Q: How does a binder grip a surface where greasy side chains sit among polar groups and exposed backbone?

A: It has to cover the nonpolar parts while offering hydrogen bonds to the polar groups it takes away from water. That is the problem posed by this site on a DUF448 domain-containing protein from Mollicutes. All structures and binding effects here are predictions, and none of the binders has been made or assayed.

Q: The target sequence is MKHTPLRTCLITREKLPKNQLLRIVKTKDQGVIFDSTGKMNGRGAYIKNDIKVIKKAKQKKLLSKHFETDVHASLYETLEAMCHDA

The starting minibinder, 91 residues long, is QQQQQEQQEEELAQELAQVAQSEEGQQQLRRAGAKEYGGRRAGPQFYGQLRSLLMLRRDALRMRSPRRRRRVLRVVYRQLREARRILRAAQ

Predicted complex (target, then binder):
Amino acid sequence: MKHTPLRTCLITREKLPKNQLLRIVKTKDQGVIFDSTGKMNGRGAYIKNDIKVIKKAKQKKLLSKHFETDVHASLYETLEAMCHDA
Amino acid sequence: QQQQQEQQEEELAQELAQVAQSEEGQQQLRRAGAKEYGGRRAGPQFYGQLRSLLMLRRDALRMRSPRRRRRVLRVVYRQLREARRILRAAQ
Repeated sequence: MKHTPLRTCLITREKLPKNQLLRIVKTKDQGVIFDSTGKMNGRGAYIKNDIKVIKKAKQKKLLSKHFETDVHASLYETLEAMCHDA
Repeated sequence: QQQQQEQQEEELAQELAQVAQSEEGQQQLRRAGAKEYGGRRAGPQFYGQLRSLLMLRRDALRMRSPRRRRRVLRVVYRQLREARRILRAAQ
């Protein structure tokens, strides 16, 4: 509980507990996808579980820039659905 | 109508899960992805995206927040329906 690992949000650069972040992973075969398990193999990035942060990442194409590949709009739709209620 | 839509959604997920579990079905998914999106990696990526979506469905069904569960499942089933359309169009 007090020892939840911290990870840095790709967008805001805040260090947050993992349970306040959404993990996205670039896999060799599956492209850039949301990792609901937290255990998928591949290069991962974390985004704050906040609708404004996710919309900023979408608008400025920050996931595509970070992973150096196209990111399908369906990923952002999934991330938005995972957000906490406002 | 609510019960009918929920039955259709369950059948959709079961259909795609069965396809994704067999070697023949996995090849069908790869061919469909390659046809729809083109490119060498489109087939494996389509198959992988479907697998990820089915995993997310299982996690979403266990969510304790009904509002969040409904929101996530709505997105999941919309994307599963698109995947089934792509698979069927390649046949």

What do P44I and M55R, in the binder's helix 3, do?

A: Predicted binding is improved. Ile44 rests against target Asp29 and Gln30, where proline only grazes Asp29, and Arg55 keeps methionine's contact with target Met40. Binder Gln45 gains a hydrogen bond to the backbone of target Val32, though Arg67 loses its salt bridge to target Asp85. Neither mutation can be credited alone. This design becomes the parent, the best so far and the basis for further mutations.

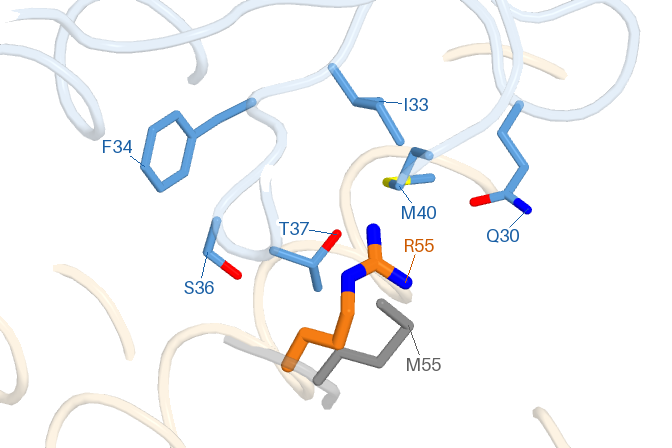
M55R near target Gln30 and Met40, with the old side chain gray, the new one orange and target residues blue. Throughout, dashed lines are the polar contacts of just the one model drawn; some don't hold up in repeat predictions, and the text doesn't count them.

Q: What about Q45L in helix 3 with R71Q in helix 4?

A: They are expected to hurt badly, and no reliable binding pose emerges. In the parent, Gln45 bonds to the backbone of target Val32, and Arg71 to that of target Ala81 and Cys83. Leucine's side chain cannot hydrogen-bond and glutamine is shorter than arginine, so either anchor may be lost.

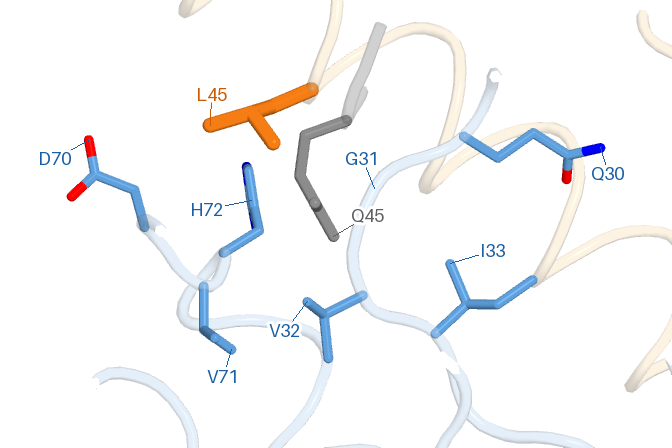
Q45L beside target Gly31, Val32 and His72.

Q: And D59S alone, in helix 3?

A: It improves predicted binding. Serine gives up aspartate's hydrogen bond to target Ser36, but binder Arg51 and Arg55 now engage target Gln30, and Leu56 meets target Phe34. A smaller, neutral residue may let the helix settle better. This is the new parent.

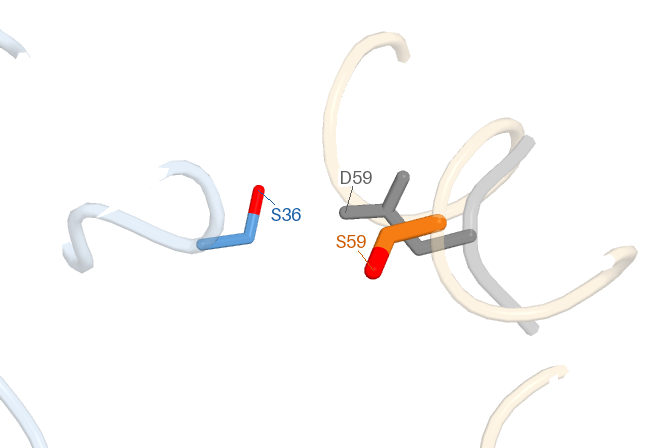
D59S next to target Ser36.

Q: How do Y37S, L53F, L56F and R67A, across helices 2 to 4, fare?

A: Predicted binding is greatly reduced. The phenylalanines add contacts with target Ser74, Thr78 and Met82. However, Ser37 lacks tyrosine's contact with target His72, and binder Gln45 releases target Val32 and His72. The added bulk apparently fails to make up for those losses.

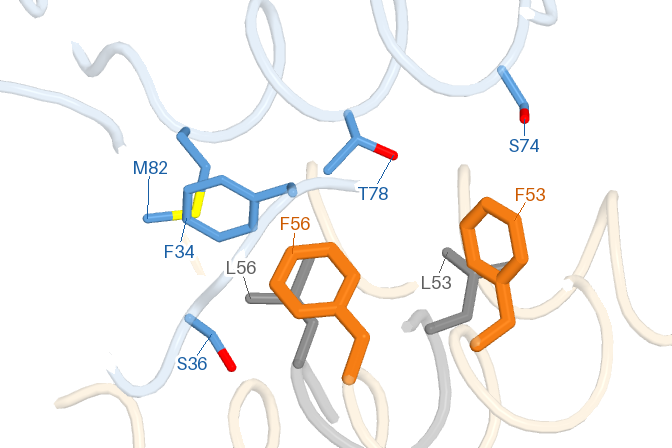
L56F and L53F among target Phe34, Ser74, Thr78 and Met82.

Q: What does R51Q do in helix 3?

A: It leaves predicted binding essentially unchanged. Glutamine lies against target Gln30 as arginine does, suggesting that the charge is dispensable. The parent stays.

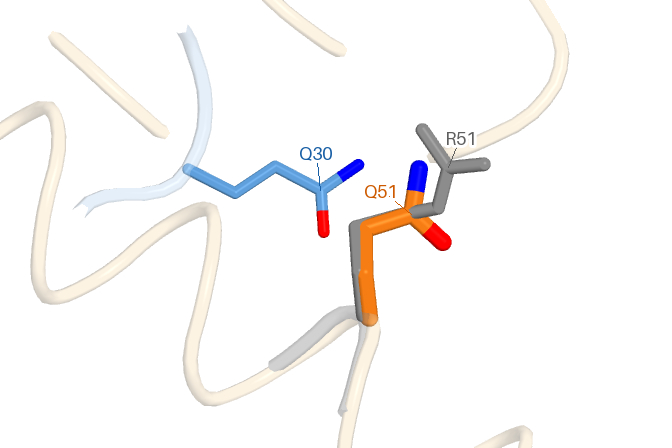
R51Q beside target Gln30.

Q: And G48Y in helix 3 with R78Y in helix 4?

A: This pair is expected to hurt severely, leaving the binder's placement uncertain. Gly48 sits close to target Gln30 and Ile33, where a ring may not fit, and tyrosine cannot reproduce Arg78's salt bridge to target Glu77. Either could be responsible.

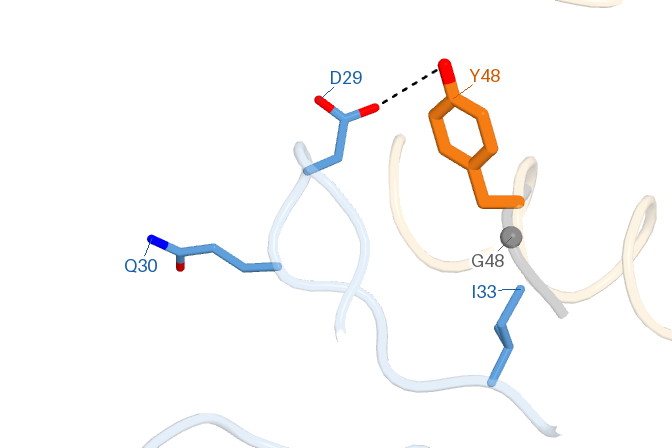
G48Y near target Asp29, Gln30 and Ile33.

Q: What happens with R41F and L53Y, both in helix 3?

A: Predicted binding is reduced. Phe41 leans on target Thr69 and Tyr53 hydrogen-bonds to target Ser74 and Thr78, but binder Gln79 loses its bond to that serine's backbone, and Leu56 leaves target Ser36. The new contacts may come at the expense of existing ones.

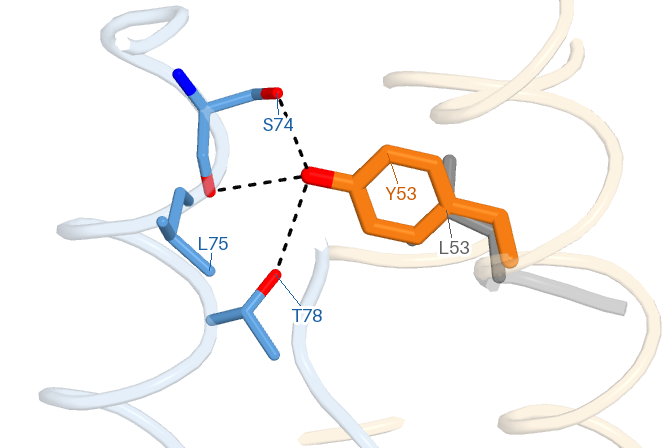
L53Y facing target Ser74, Leu75 and Thr78.

Q: How about F46Q and Q49I, in the same helix?

A: Predicted binding is about unchanged, so neither is kept. Position 46 has no stable target contact either way. Ile49 trades glutamine's hydrogen bond to target Ser74 for contact with target His72, which binder Gln45 loses, perhaps an even exchange.

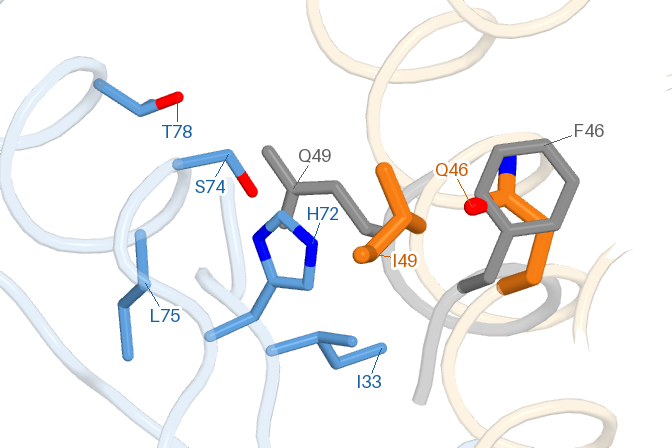
Q49I and F46Q with target Ile33, His72 and Ser74.

Q: What of Q45Y, Q49F and R55H in helix 3, plus Q79E in helix 4?

A: Together they sharply reduce predicted binding, and the binder shifts. Hydrogen bonds from these positions to target Val32, Ser74, Gln30 and Glu77 disappear. Glu79 also puts a negative charge near target Glu77, a likely source of repulsion.

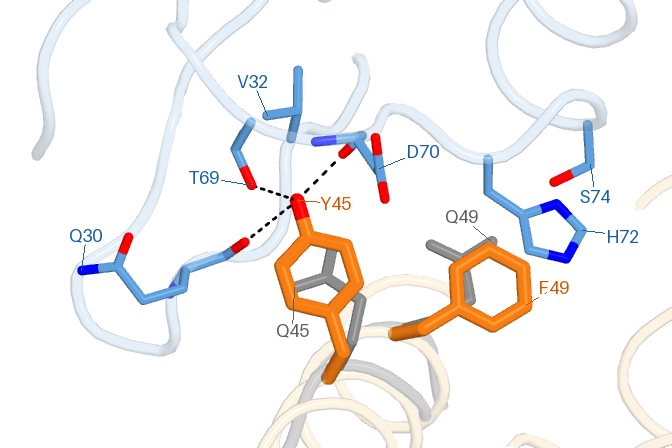
Q45Y and Q49F near target Gln30, Val32 and His72, with the old binder laid onto the new pose.

Q: And R51L, R55M and L56I in helix 3, with R68M in helix 4?

A: They are expected to hurt a great deal. Met55 loses arginine's hydrogen bond to target Gln30 and only skims target Met40, while Ile56 keeps target Phe34 but loses Ser36. Met68 gains contact with target Met82 and His84, seemingly too little to compensate.

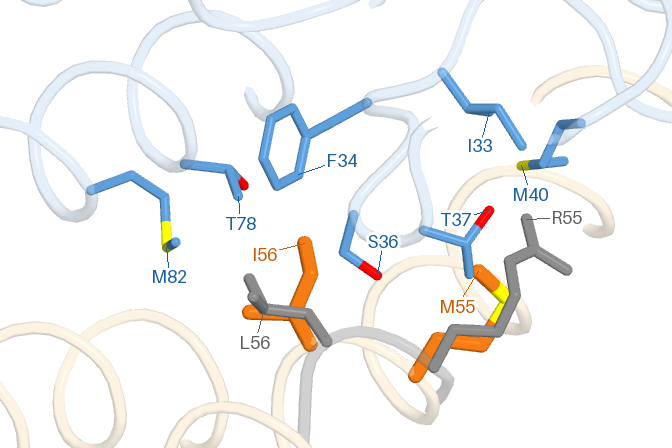
L56I and R55M beside target Phe34, Ser36 and Met40.

Q: What follows from F46N in helix 3 and R78N in helix 4?

A: Predicted binding is much reduced. Short, neutral Asn78 loses the salt bridge to target Glu77. Asn46 merely brushes the target loop around Gln30, while binder Tyr37, Ile44 and Gln45 each lose an interaction. With both regions disturbed, the blame cannot be divided.

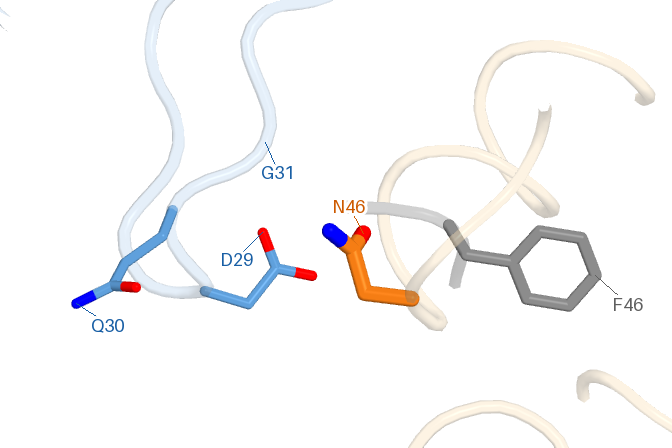
F46N near target Asp29, Gln30 and Gly31, with the old binder superimposed on the new pose.

Q: And R41K, in helix 3?

A: Predicted binding is effectively unchanged, and the parent is retained. Both side chains are positive and flexible, and both hardly reach target Thr69.

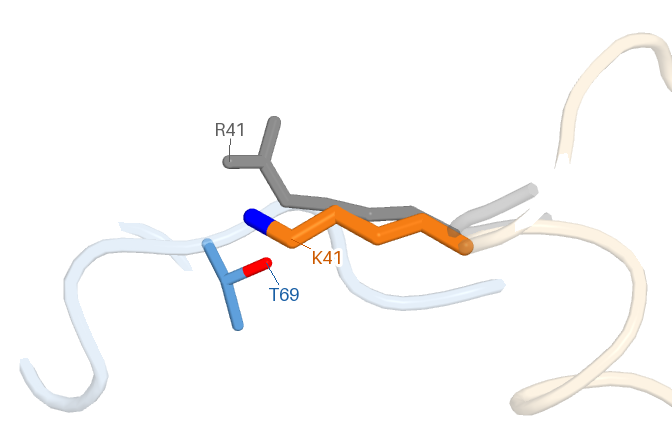
R41K near target Thr69.

Q: What about E10Q and V19I in helix 1, R51A in helix 3 and R68F in helix 4?

A: These are expected to help, and all four pass into the new parent. Phe68 lies against target Met82, which arginine only grazes, and aromatic rings suit methionine's polarizable sulfur. Binder Gln79 gains a hydrogen bond to target Ser74. Ala51 mostly withdraws from target Gln30, and positions 10 and 19 make no lasting contact. Phe68 is a plausible cause, but no design isolates it.

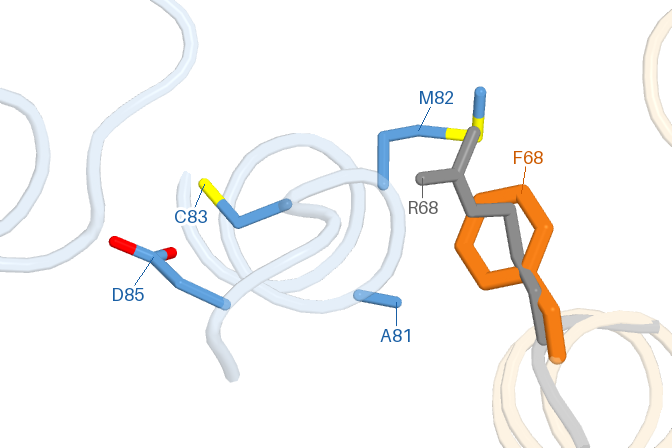
R68F beside target Ala81, Met82 and Cys83.

Q: How do Q45T, F46L and A51V in helix 3 fare with Q79E in helix 4?

A: Predicted binding is strongly reduced, and the pose moves. Thr45 bonds to the backbone of target Gln30 instead of Val32. Glu79 loses glutamine's hydrogen bonds to target Ser74, Glu77 and Thr78, and again brings like charges together. Positions 46 and 51 make little contact before or after, so they seem less likely causes.

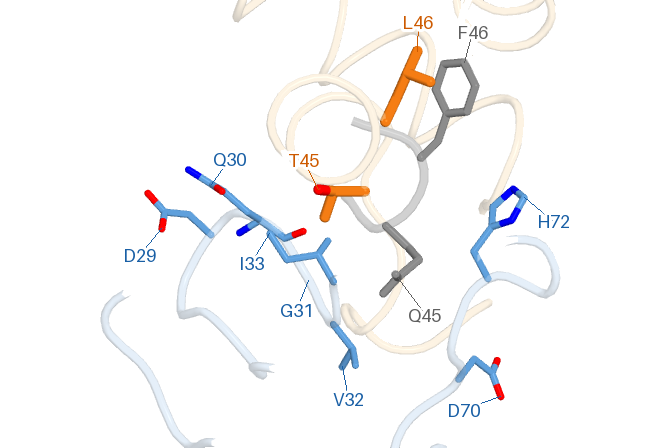
Q45T and F46L near target Gln30, Val32 and His72, with the old binder overlaid on the new pose.

Q: What does I44Y do in helix 3?

A: It is expected to hurt. Tyrosine settles against target Asp29 and gives up isoleucine's contact with target Gln30. A compact, branched side chain seems to fit this loop better.

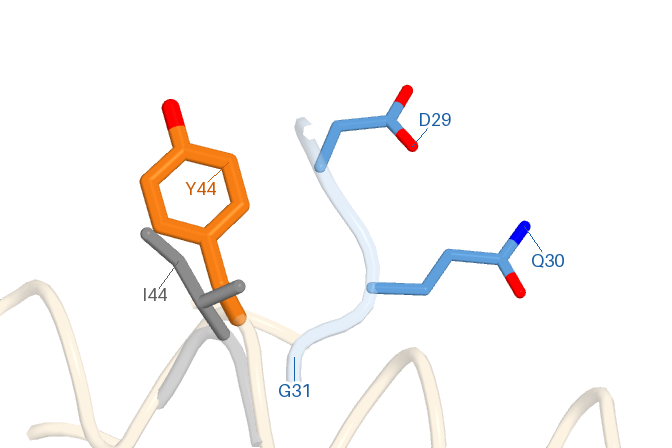
I44Y beside target Asp29, Gln30 and Gly31.

Q: And R30Y, G48H, F68L and V75K, across helices 2 to 4?

A: Predicted binding is heavily reduced, with no dependable pose to inspect. Judging from the parent, His48 may crowd target Gln30 and Ile33, Leu68 removes the ring from target Met82, and Lys75 puts a long, charged chain where valine fits against target Glu77 and Ala81. Binder Arg30 only skirts target Asp29.

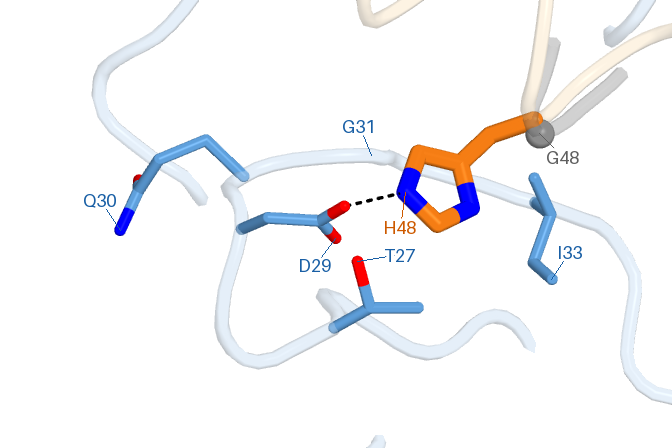
G48H among target Asp29, Gln30, Gly31 and Ile33.

Q: Which design is best overall?

A: The one carrying E10Q, V19I, P44I, R51A, M55R, D59S and R68F. Its predicted binding is greatly improved over the start, and its interface is modelled with confidence.

Its sequence is QQQQQEQQEQELAQELAQIAQSEEGQQQLRRAGAKEYGGRRAGIQFYGQLASLLRLRRSALRMRSPRFRRRVLRVVYRQLREARRILRAAQ

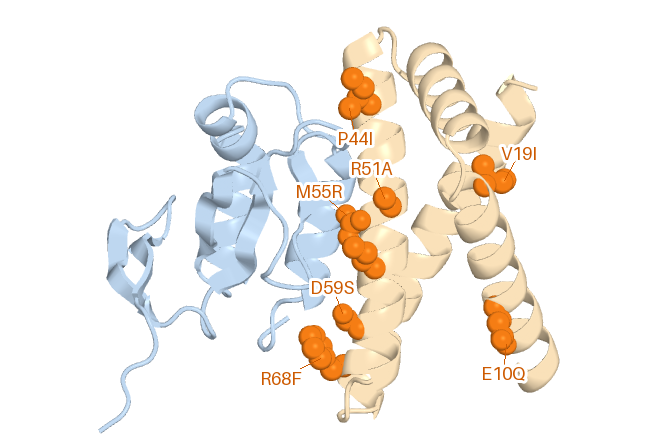
The whole final complex, with the target pale blue, the binder pale orange and side chains that differ from the start as orange spheres.

Q: So what does this target want from a binder?

A: The predictions favor polar anchors interspersed with modest nonpolar contacts. On helix 3, that means Gln45 bonding to the backbone of target Val32, small Ser52 bonding to that of target Phe34, and long Arg55 reaching target Gln30 and Met40. Aliphatic Ile44 and Leu56 cover target Gln30 and Phe34, and serine is preferred to aspartate at binder position 59. From helix 2, Tyr37 holds target His72.

On helix 4, they favor nonpolar Phe68, Val72 and Val75 around target Ala81 and Met82, Arg71 bonding to the nearby target backbone, and positive Arg78 with neutral Gln79 at target Glu77.

They disfavor tyrosine at binder position 44. Designs that replace Gln45 or Arg78, enlarge Gly48, put a ring at 53 or place an acid at 79 also fare worse, though always with other mutations present. Above all, the predictions argue against buying new contacts at the cost of the main polar anchors.